Exploring antibody mutations against a polymerase beta nucleotidyltransferase domain

The target is a polymerase beta nucleotidyltransferase domain-containing protein from the Patescibacteria group.

Target sequence: MKSTDIIIEQLKKTKPQAIILFGSAARGEMGKDSDFDLLVIQETKKDYFDRVREVRAEIRANVPLDIIVLTPKEARELPKKNSFFAQILKEGKLLYGRI

Starting antibody Fv, numbered sequentially along each chain: VH: EVQLVESGGGLVQPGGSLRLSCAASGFTLRDYEMNWVRQAPGKGLEWVGEIDDLIGGDTTHYAESVKGRFTISRDDSKNSLYLQMNSLKTEDTAVYYCARFDLLPDDDDNPDDNMEPWGQGTTVTVSS VL: DIVMTQTPLSLSVTPGQPASISCKSSQSLRLYKNIYSLNWVLQKPGQSPQRLIYEASKRDSGVPDRFSGSGSGTDFTLKISRVEAEDVGVYYCMQLGRGVTFGQGTKLEIK

In silico complex, binder last:
């Protein structure tokens, strides 16, 4: 079982709408020190730091992760006005759920 | 021509109530997270609270110093933000600003979306 | 609850000389990799605050390139390479990732 499969199973506890792999892993450019970059899309009313803390608390693997958590609305709207998020959705690989 | 204009400040006794307004022009207020910030005389800036955009469900968060006493709301038909202040204390004396903060401003496409507008402020004095 | 601590609280600078302001947060302000929820705002005398720097290091539109922001994690710095008379005011760092918290402010004066 891949580390990403384990992480996805752990993240399902937060009831995400989608989990997207992006960055160097999605481009096939992983180095030895690279993190897995994950975009988690889920409904939440929490402030950003608290969203990430909640999601990260479910992961018990010793895998280096960078995690972004957006609501479904943010995932639709931010790419229209922010090139960083547009690139994530352009190059990202859907690991779970639907956008 | 993005503008925020606060109003409704004044003199009020301790224990009293006051409602501040913030009229927005040049953008649709419900599409943005909106904030109240205050500044006591001779002091620094202090965040009061926020209200999420409409799709975020109008969720509010408050500083501990005002939680339970202050309520942020918005009226989309008037493109206006409100701060209802109850059980006022002398330490609530301040200039109150409304502001639009953006966690991840757009750096490439629309200059109006990559702005942090602040109003001119409205003064609240809580005194016997 | 995130605490923002600025040093110094007051600066007196000869025109043309550099200035540096430190801001430290009680926890990491990282949103993602090197993107941080840290802004710098300036409140000039008698005016409302105005943003200078966002995401720790990006200059707002119209801000001269003598202003620069840097830092990571919990440690951030605003530098002015050559202070000018119009730079007088109070500088605040602020975090946006959990509510909003301002530093105490740093008053910049010309001597």
């Amino acid at each position: 079982m891949k580390s990403t499969d384990i992480i996805i199973e752990q993240l399902k506890k937060t009831k995400p709408q989608a989990i997207i792999l992006f960055g160097s892993a999605a481009r096939g450019e992983m180095g030895k020190d690279s993190d897995f970059d994950l975009l988690v899309i889920q409904e939440t009313k929490k402030d950003y730091f608290d969203r990430v803390r909640e999601v990260r608390a479910e992961i018990r693997a010793n895998v280096p992760l960078d995690i972004i958590v957006l609501t479904p609305k943010e995932a639709r709207e931010l790419p229209k006005k922010n090139s960083f998020f547009a690139q994530i959705l352009k190059e990202g690989k859907l690991l779970y759920g639907r956008i | 021509e993005v503008q925020l204009v606060e109003s409704g400040g004044g003199l009020v006794q301790p224990g009293g109530s006051l409602r501040l307004s913030c009229a927005a022009s040049g953008f649709t207020l419900r599409d943005y997270e909106m904030n109240w910030v205050r500044q006591a005389p001779g002091k620094g800036l202090e965040w009061v609270g926020e209200i999420d955009d409409l799709i975020g469900g109008d969720t509010t968060h408050y500083a501990e110093s005002v939680k339970g006493r202050f309520t942020i709301s918005r009226d989309d038909s008037k493109n206006s933000l409100y701060l209802q202040m109850n059980s006022l204390k002398t330490e609530d004396t301040a200039v109150y600003y409304c502001a639009r903060f953006d966690l991840l401003p757009d750096d490439d496409d629309n200059p109006d979306d990559n702005m942090e507008p602040w109003g001119q402020g409205t003064t609240v004095t809580v005194s016997s | 609850d995130i605490v923002m601590t600025q040093t110094p609280l007051s600066l007196s600078v000869t025109p043309g000389q550099p200035a540096s302001i430190s801001c430290k947060s009680s926890q990491s302000l990282r949103l993602y990799k090197n993107i941080y929820s840290l802004n710098w705002v300036l409140q000039k005398p008698g005016q409302s605050p105005q943003r200078l720097i966002y995401e720790a290091s990006k200059r707002d539109s119209g801000v001269p390139d003598r202003f620069s922001g840097s830092g990571s994690g919990t440690d951030f710095t605003l530098k002015i390479s050559r202070v000018e008379a119009e730079d007088v005011g109070v500088y605040y760092c602020m975090q946006l990732g959990r509510g909003v918290t301002f530093g105490q402010g740093t008053k910049l004066e010309i001597k």

All structures, and all verdicts on whether binding rises, falls or holds, are computed rather than measured.

In what direction, if any, does light-chain L29Q move binding?

Prediction: Downward. This CDR-L1 mutation trades a hydrophobic side chain for an amide. Neither the start nor the mutant can be placed reliably on the target, so contacts offer no explanation. The start remains the current lead.

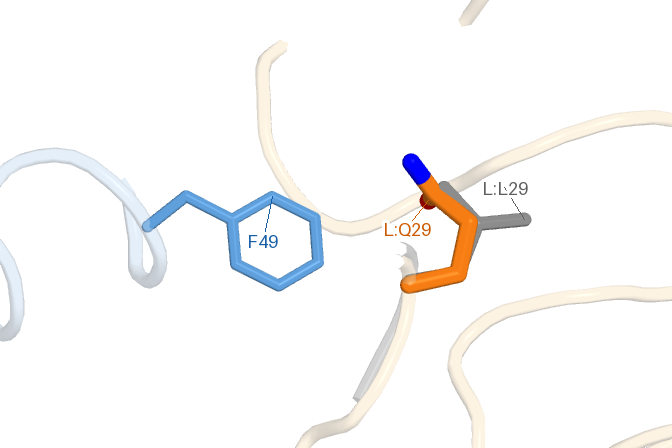
Light-chain L29Q near target F49, with the old side chain in gray, the new in orange and the target in blue. The close-ups each come from a single predicted structure, whose polar contacts are dashed; the text counts only contacts that most of the models share.

Should light-chain L29W with S37V be considered a gain-of-binding mutant?

Prediction: No, it loses binding. Adding an aromatic ring and removing a hydroxyl in CDR-L1 leaves the pose uncertain, and both mutations are dropped.

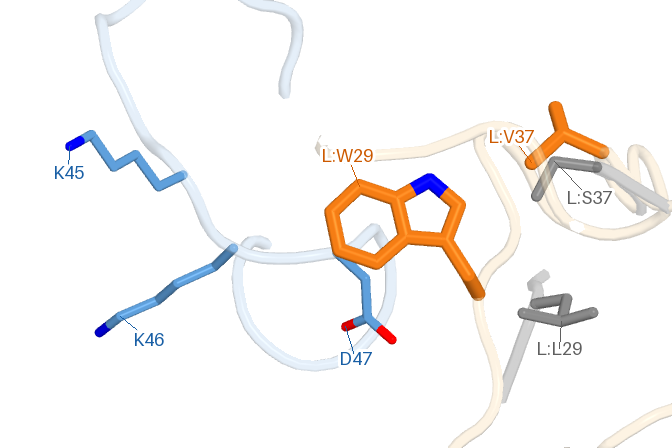
Light-chain L29W and S37V near target K45, K46 and D47, with the old binder overlaid on the new pose.

Does combining heavy-chain D108Y with light-chain G97Y help or hurt?

Prediction: It hurts. The tyrosines enter CDR-H3 and CDR-L3 together, and there is no dependable pose to show what either does. Neither is kept.

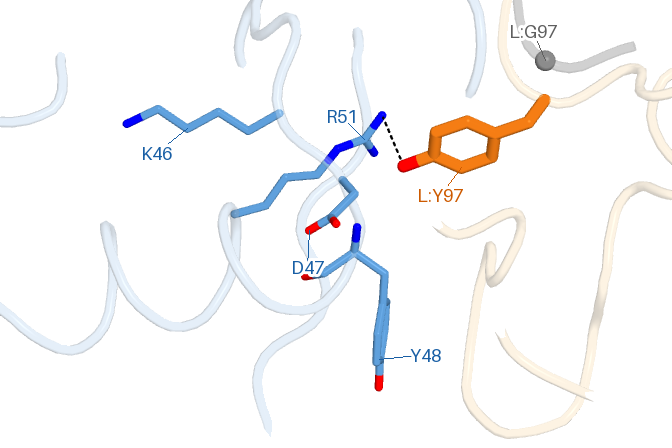
Light-chain G97Y near target K46, D47, Y48 and R51, with the old binder overlaid on the new pose.

If built, would a mutant with heavy-chain G57D and light-chain Y32W beat the current lead?

Prediction: Most likely, yes, and by far. A well-defined pose appears. In CDR-H2, D57 forms a salt bridge with target K73, while in CDR-L1, W32 rests against target Y48, I68, F84 and F85. An acid suits the lysine and a broad ring suits the hydrophobic patch, but their contributions cannot be separated. This mutant becomes the current lead.

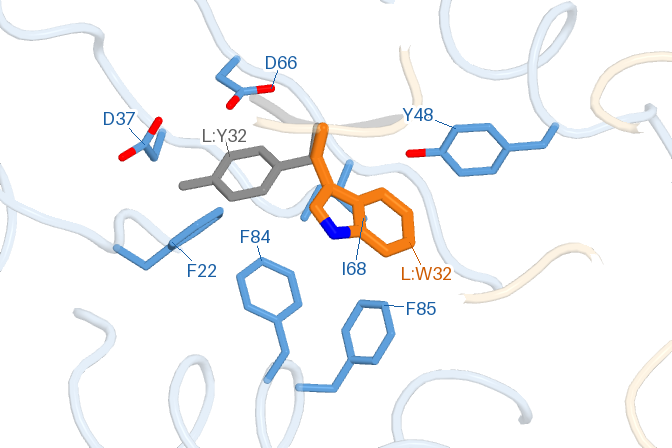
Light-chain Y32W among target F22, D37, Y48, D66, I68, F84 and F85.

Which way, if any, does binding move with heavy-chain D107E plus light-chain W32F and G97H?

Prediction: Sharply downward. In the current lead, heavy-chain D107 hydrogen-bonds to target S83, light-chain W32 covers the hydrophobic patch, and light-chain G97 makes backbone-to-backbone hydrogen bonds with target Y48 and F49. The longer acid, the smaller ring or the loss of glycine could each disturb this fit. The mutant has no reliable pose and is set aside.

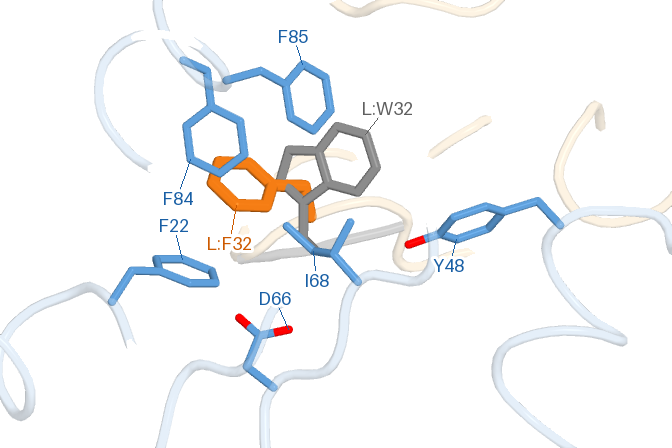
Light-chain W32F near target Y48, I68, F84 and F85, with the mutant overlaid on the earlier pose.

Does heavy-chain L54R with light-chain G97S count as a gain-of-binding mutant?

Prediction: No, it loses a great deal of binding. Heavy-chain L54 only grazes target K73, whereas light-chain G97 bonds to the target backbone. That casts suspicion on the serine, though the arginine cannot be cleared, and the mutant's pose is too uncertain to interpret. The current lead stands.

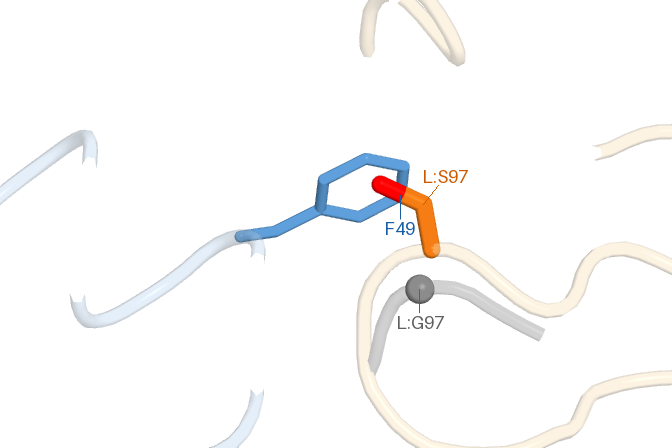
Light-chain G97S near target F49, with the mutant overlaid on the earlier pose.

Does heavy-chain I55D help or hurt?

Prediction: It helps greatly. In CDR-H2, I55 lies against target K73, E74 and E77, a charged surface for so greasy a residue. D55 instead sits near target E43, while heavy-chain D53 gains contact with target K73 and heavy-chain L54 with target K45. The loop may settle better, but the contacts explain this only partly: D55 faces a like charge, as heavy-chain D52 now does at target E74. The mutation is carried forward.

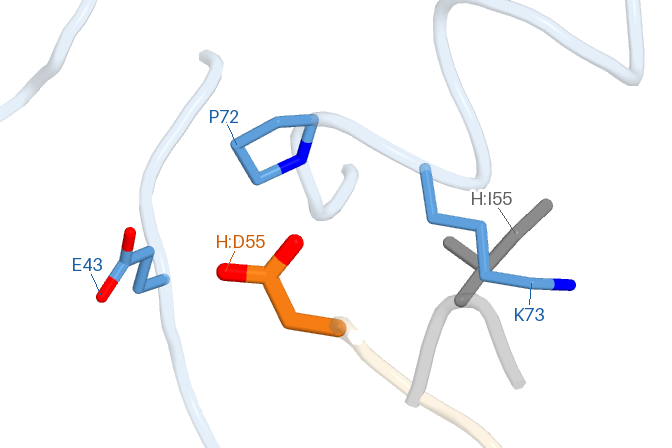
Heavy-chain I55D near target E43, P72 and K73, with the old binder overlaid on the new pose.

Would heavy-chain P105Q, once built, outbind the current lead?

Prediction: Probably not; they would be even. Either residue at this CDR-H3 position hydrogen-bonds to target N82 through its backbone, which may be why the side chain matters little. Proline stays.

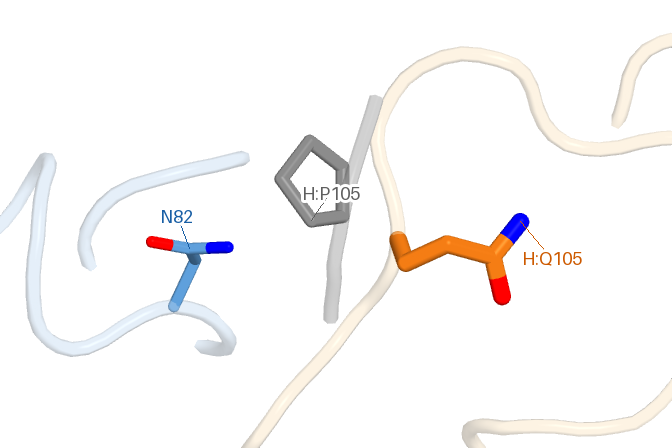
Heavy-chain P105Q beside target N82.

In what direction, if any, does light-chain G97F shift binding?

Prediction: Far downward. Replacing this glycine is enough by itself to lose the well-defined pose. Having no side chain probably lets CDR-L3 come close enough to pair with the backbone of target Y48 and F49. Glycine is retained.

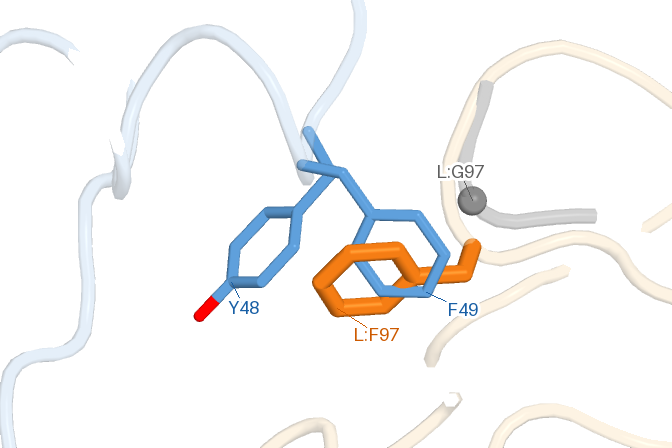
Light-chain G97F near target Y48 and F49, with the mutant overlaid on the earlier pose.

Is a mutant with heavy-chain L54I and D108Y plus light-chain W32F a gain in binding?

Prediction: No, binding is neutral. Heavy-chain I54 only brushes target T44 and K45, giving up the leucine's packing and its backbone bond to target T71. Light-chain F32 keeps most of the hydrophobic patch but loses target Y48. Heavy-chain Y108 trades a backbone bond with target K81 for a bond to P79 and packing along K80 to S83. Gains and losses may cancel, and none of the mutations is kept.

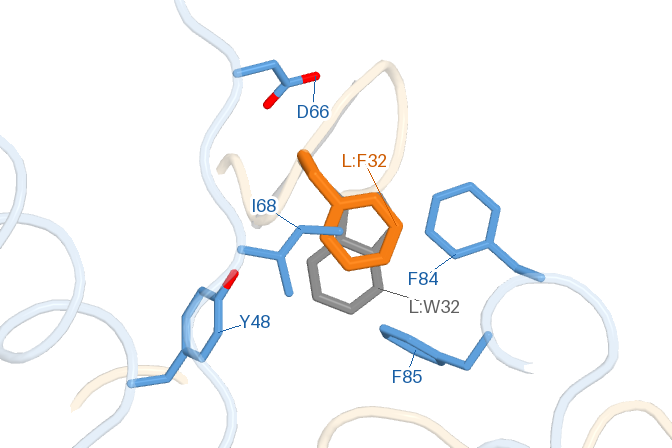
Light-chain W32F among target Y48, D66, I68, F84 and F85.

Does light-chain G97H alone help or hurt?

Prediction: It hurts badly. Histidine leans on target F49, but the backbone bonds to target Y48 and F49 disappear. Side-chain packing appears to be a poor substitute for that pairing, and the current lead is unchanged.

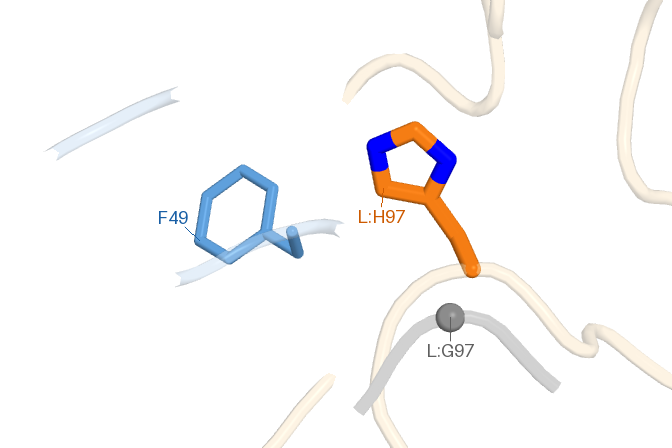
Light-chain G97H beside target F49.

Assuming heavy-chain L104W and D106A were built with light-chain W32Y, would the mutant beat the current lead?

Prediction: Most likely, yes. Heavy-chain L104 touches only target L78, whereas the larger W104 also reaches Y48, I68 and F85. Light-chain Y32, the starting residue again, gives up target Y48 and F85, keeps I68 and F84, and adds F22, D66 and a hydrogen bond to D37. The rings seem to share the patch, with tyrosine suited to its polar rim. Heavy-chain A106 touches target K81 as the aspartate does. No single mutation can take the credit, and all three enter the current lead.

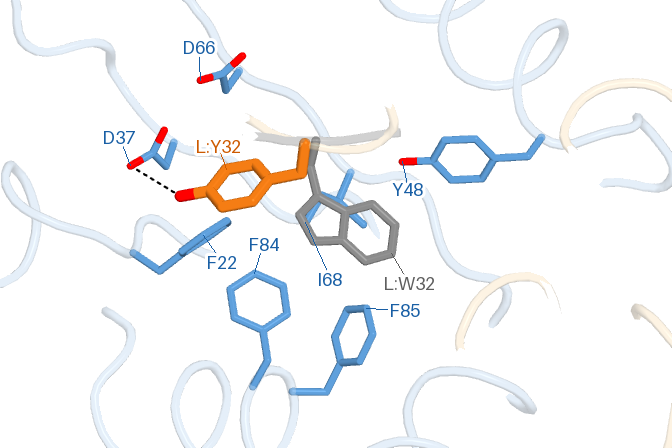
Light-chain W32Y among target F22, D37, Y48, D66, I68, F84 and F85.

Which way, if any, does heavy-chain D107N move binding?

Prediction: Neither way; it stays put. Asparagine keeps the hydrogen bonds to target K81 and S83, suggesting that shape and hydrogen bonding matter more here than charge. Aspartate stays.

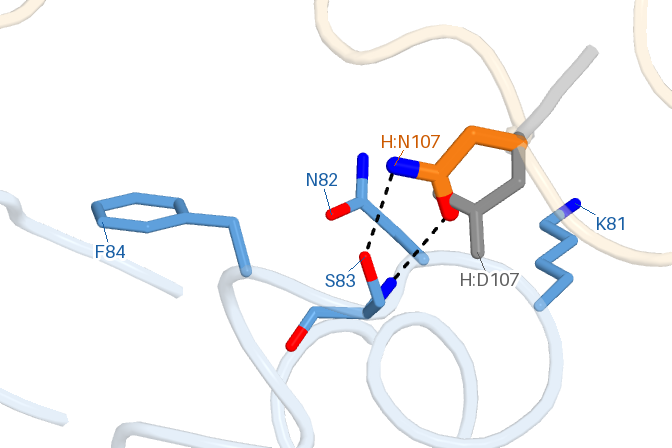
Heavy-chain D107N near target K81, N82, S83 and F84.

Should light-chain S28D with R30K be considered a gain-of-binding mutant?

Prediction: No, binding is about the same. Position 28 skims target F49 either way, while K30 exchanges a similarly faint contact for a salt bridge to target D66. Exposed salt bridges often yield little because water competes for the charges, which may apply here. The pair is not kept.

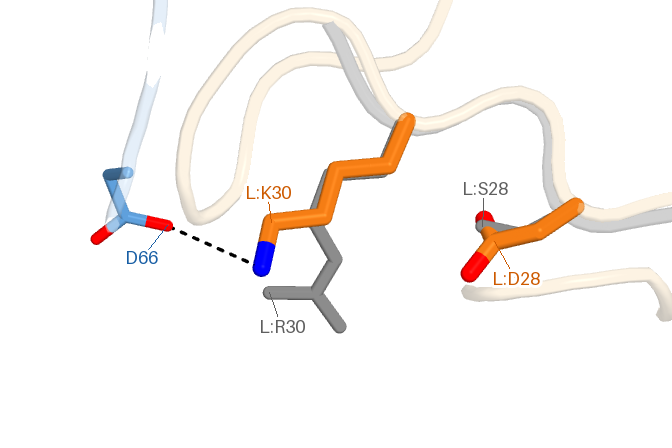
Light-chain R30K and S28D with target D66.

Does light-chain K33N help or hurt?

Prediction: Neither. K33 forms salt bridges with target D37 and D66, while N33 hardly reaches D66. These charge pairs appear dispensable, although the current lead keeps its lysine.

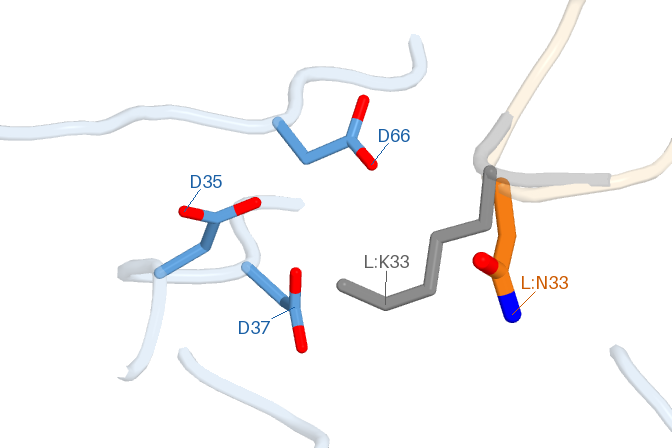
Light-chain K33N near target D35, D37 and D66.

If light-chain L29Q were built into the current lead, would it bind better?

Prediction: Probably not; the two would be even. Both side chains lie against target F49, and the loss of a backbone bond from light-chain G99 to target D47 has no evident cost. The same mutation is predicted to weaken the starting design, so its effect seems to depend on context. Leucine stays.

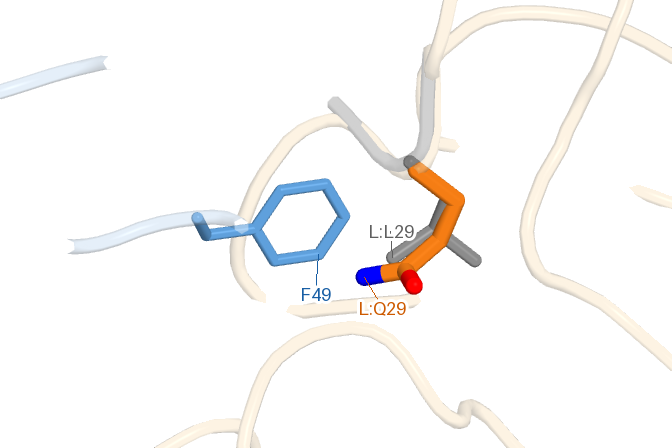
Light-chain L29Q beside target F49.

The best design overall carries heavy-chain I55D, G57D, L104W and D106A with the original light chain, and is predicted to bind far better than the start.

Final sequence: VH: EVQLVESGGGLVQPGGSLRLSCAASGFTLRDYEMNWVRQAPGKGLEWVGEIDDLDGDDTTHYAESVKGRFTISRDDSKNSLYLQMNSLKTEDTAVYYCARFDLWPADDDNPDDNMEPWGQGTTVTVSS VL: DIVMTQTPLSLSVTPGQPASISCKSSQSLRLYKNIYSLNWVLQKPGQSPQRLIYEASKRDSGVPDRFSGSGSGTDFTLKISRVEAEDVGVYYCMQLGRGVTFGQGTKLEIK

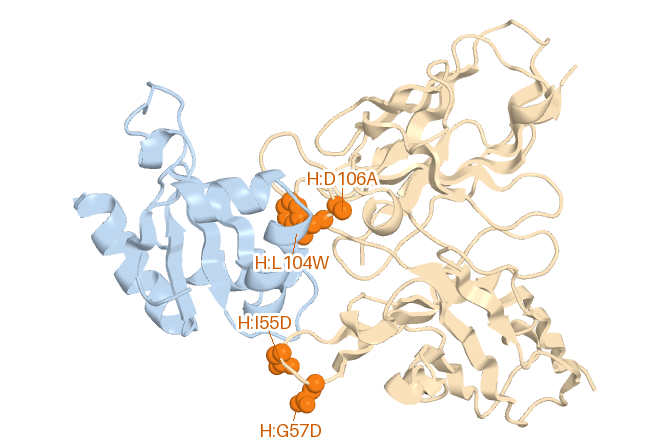
The final complex, with the target in pale blue, the binder in pale orange and side chains that differ from the start as orange spheres.

What does this target want from a binder? The predictions most clearly favor glycine at light-chain 97, paired with the backbone of target Y48 and F49. They also favor aromatic cover for the patch around target Y48, I68, F84 and F85, supplied jointly by heavy-chain W104 and light-chain Y32. In CDR-H2, near target K45 and K73, they prefer aspartate to isoleucine at position 55. Heavy-chain D57 and A106 are supported only alongside other mutations. At heavy-chain 107, a short hydrogen-bonding side chain, aspartate or asparagine, suits target S83.

The predictions show little to gain from adjusting salt bridges to target D37 and D66. Above all, they argue against a side chain at light-chain 97, since every mutant that carries one is expected to bind worse.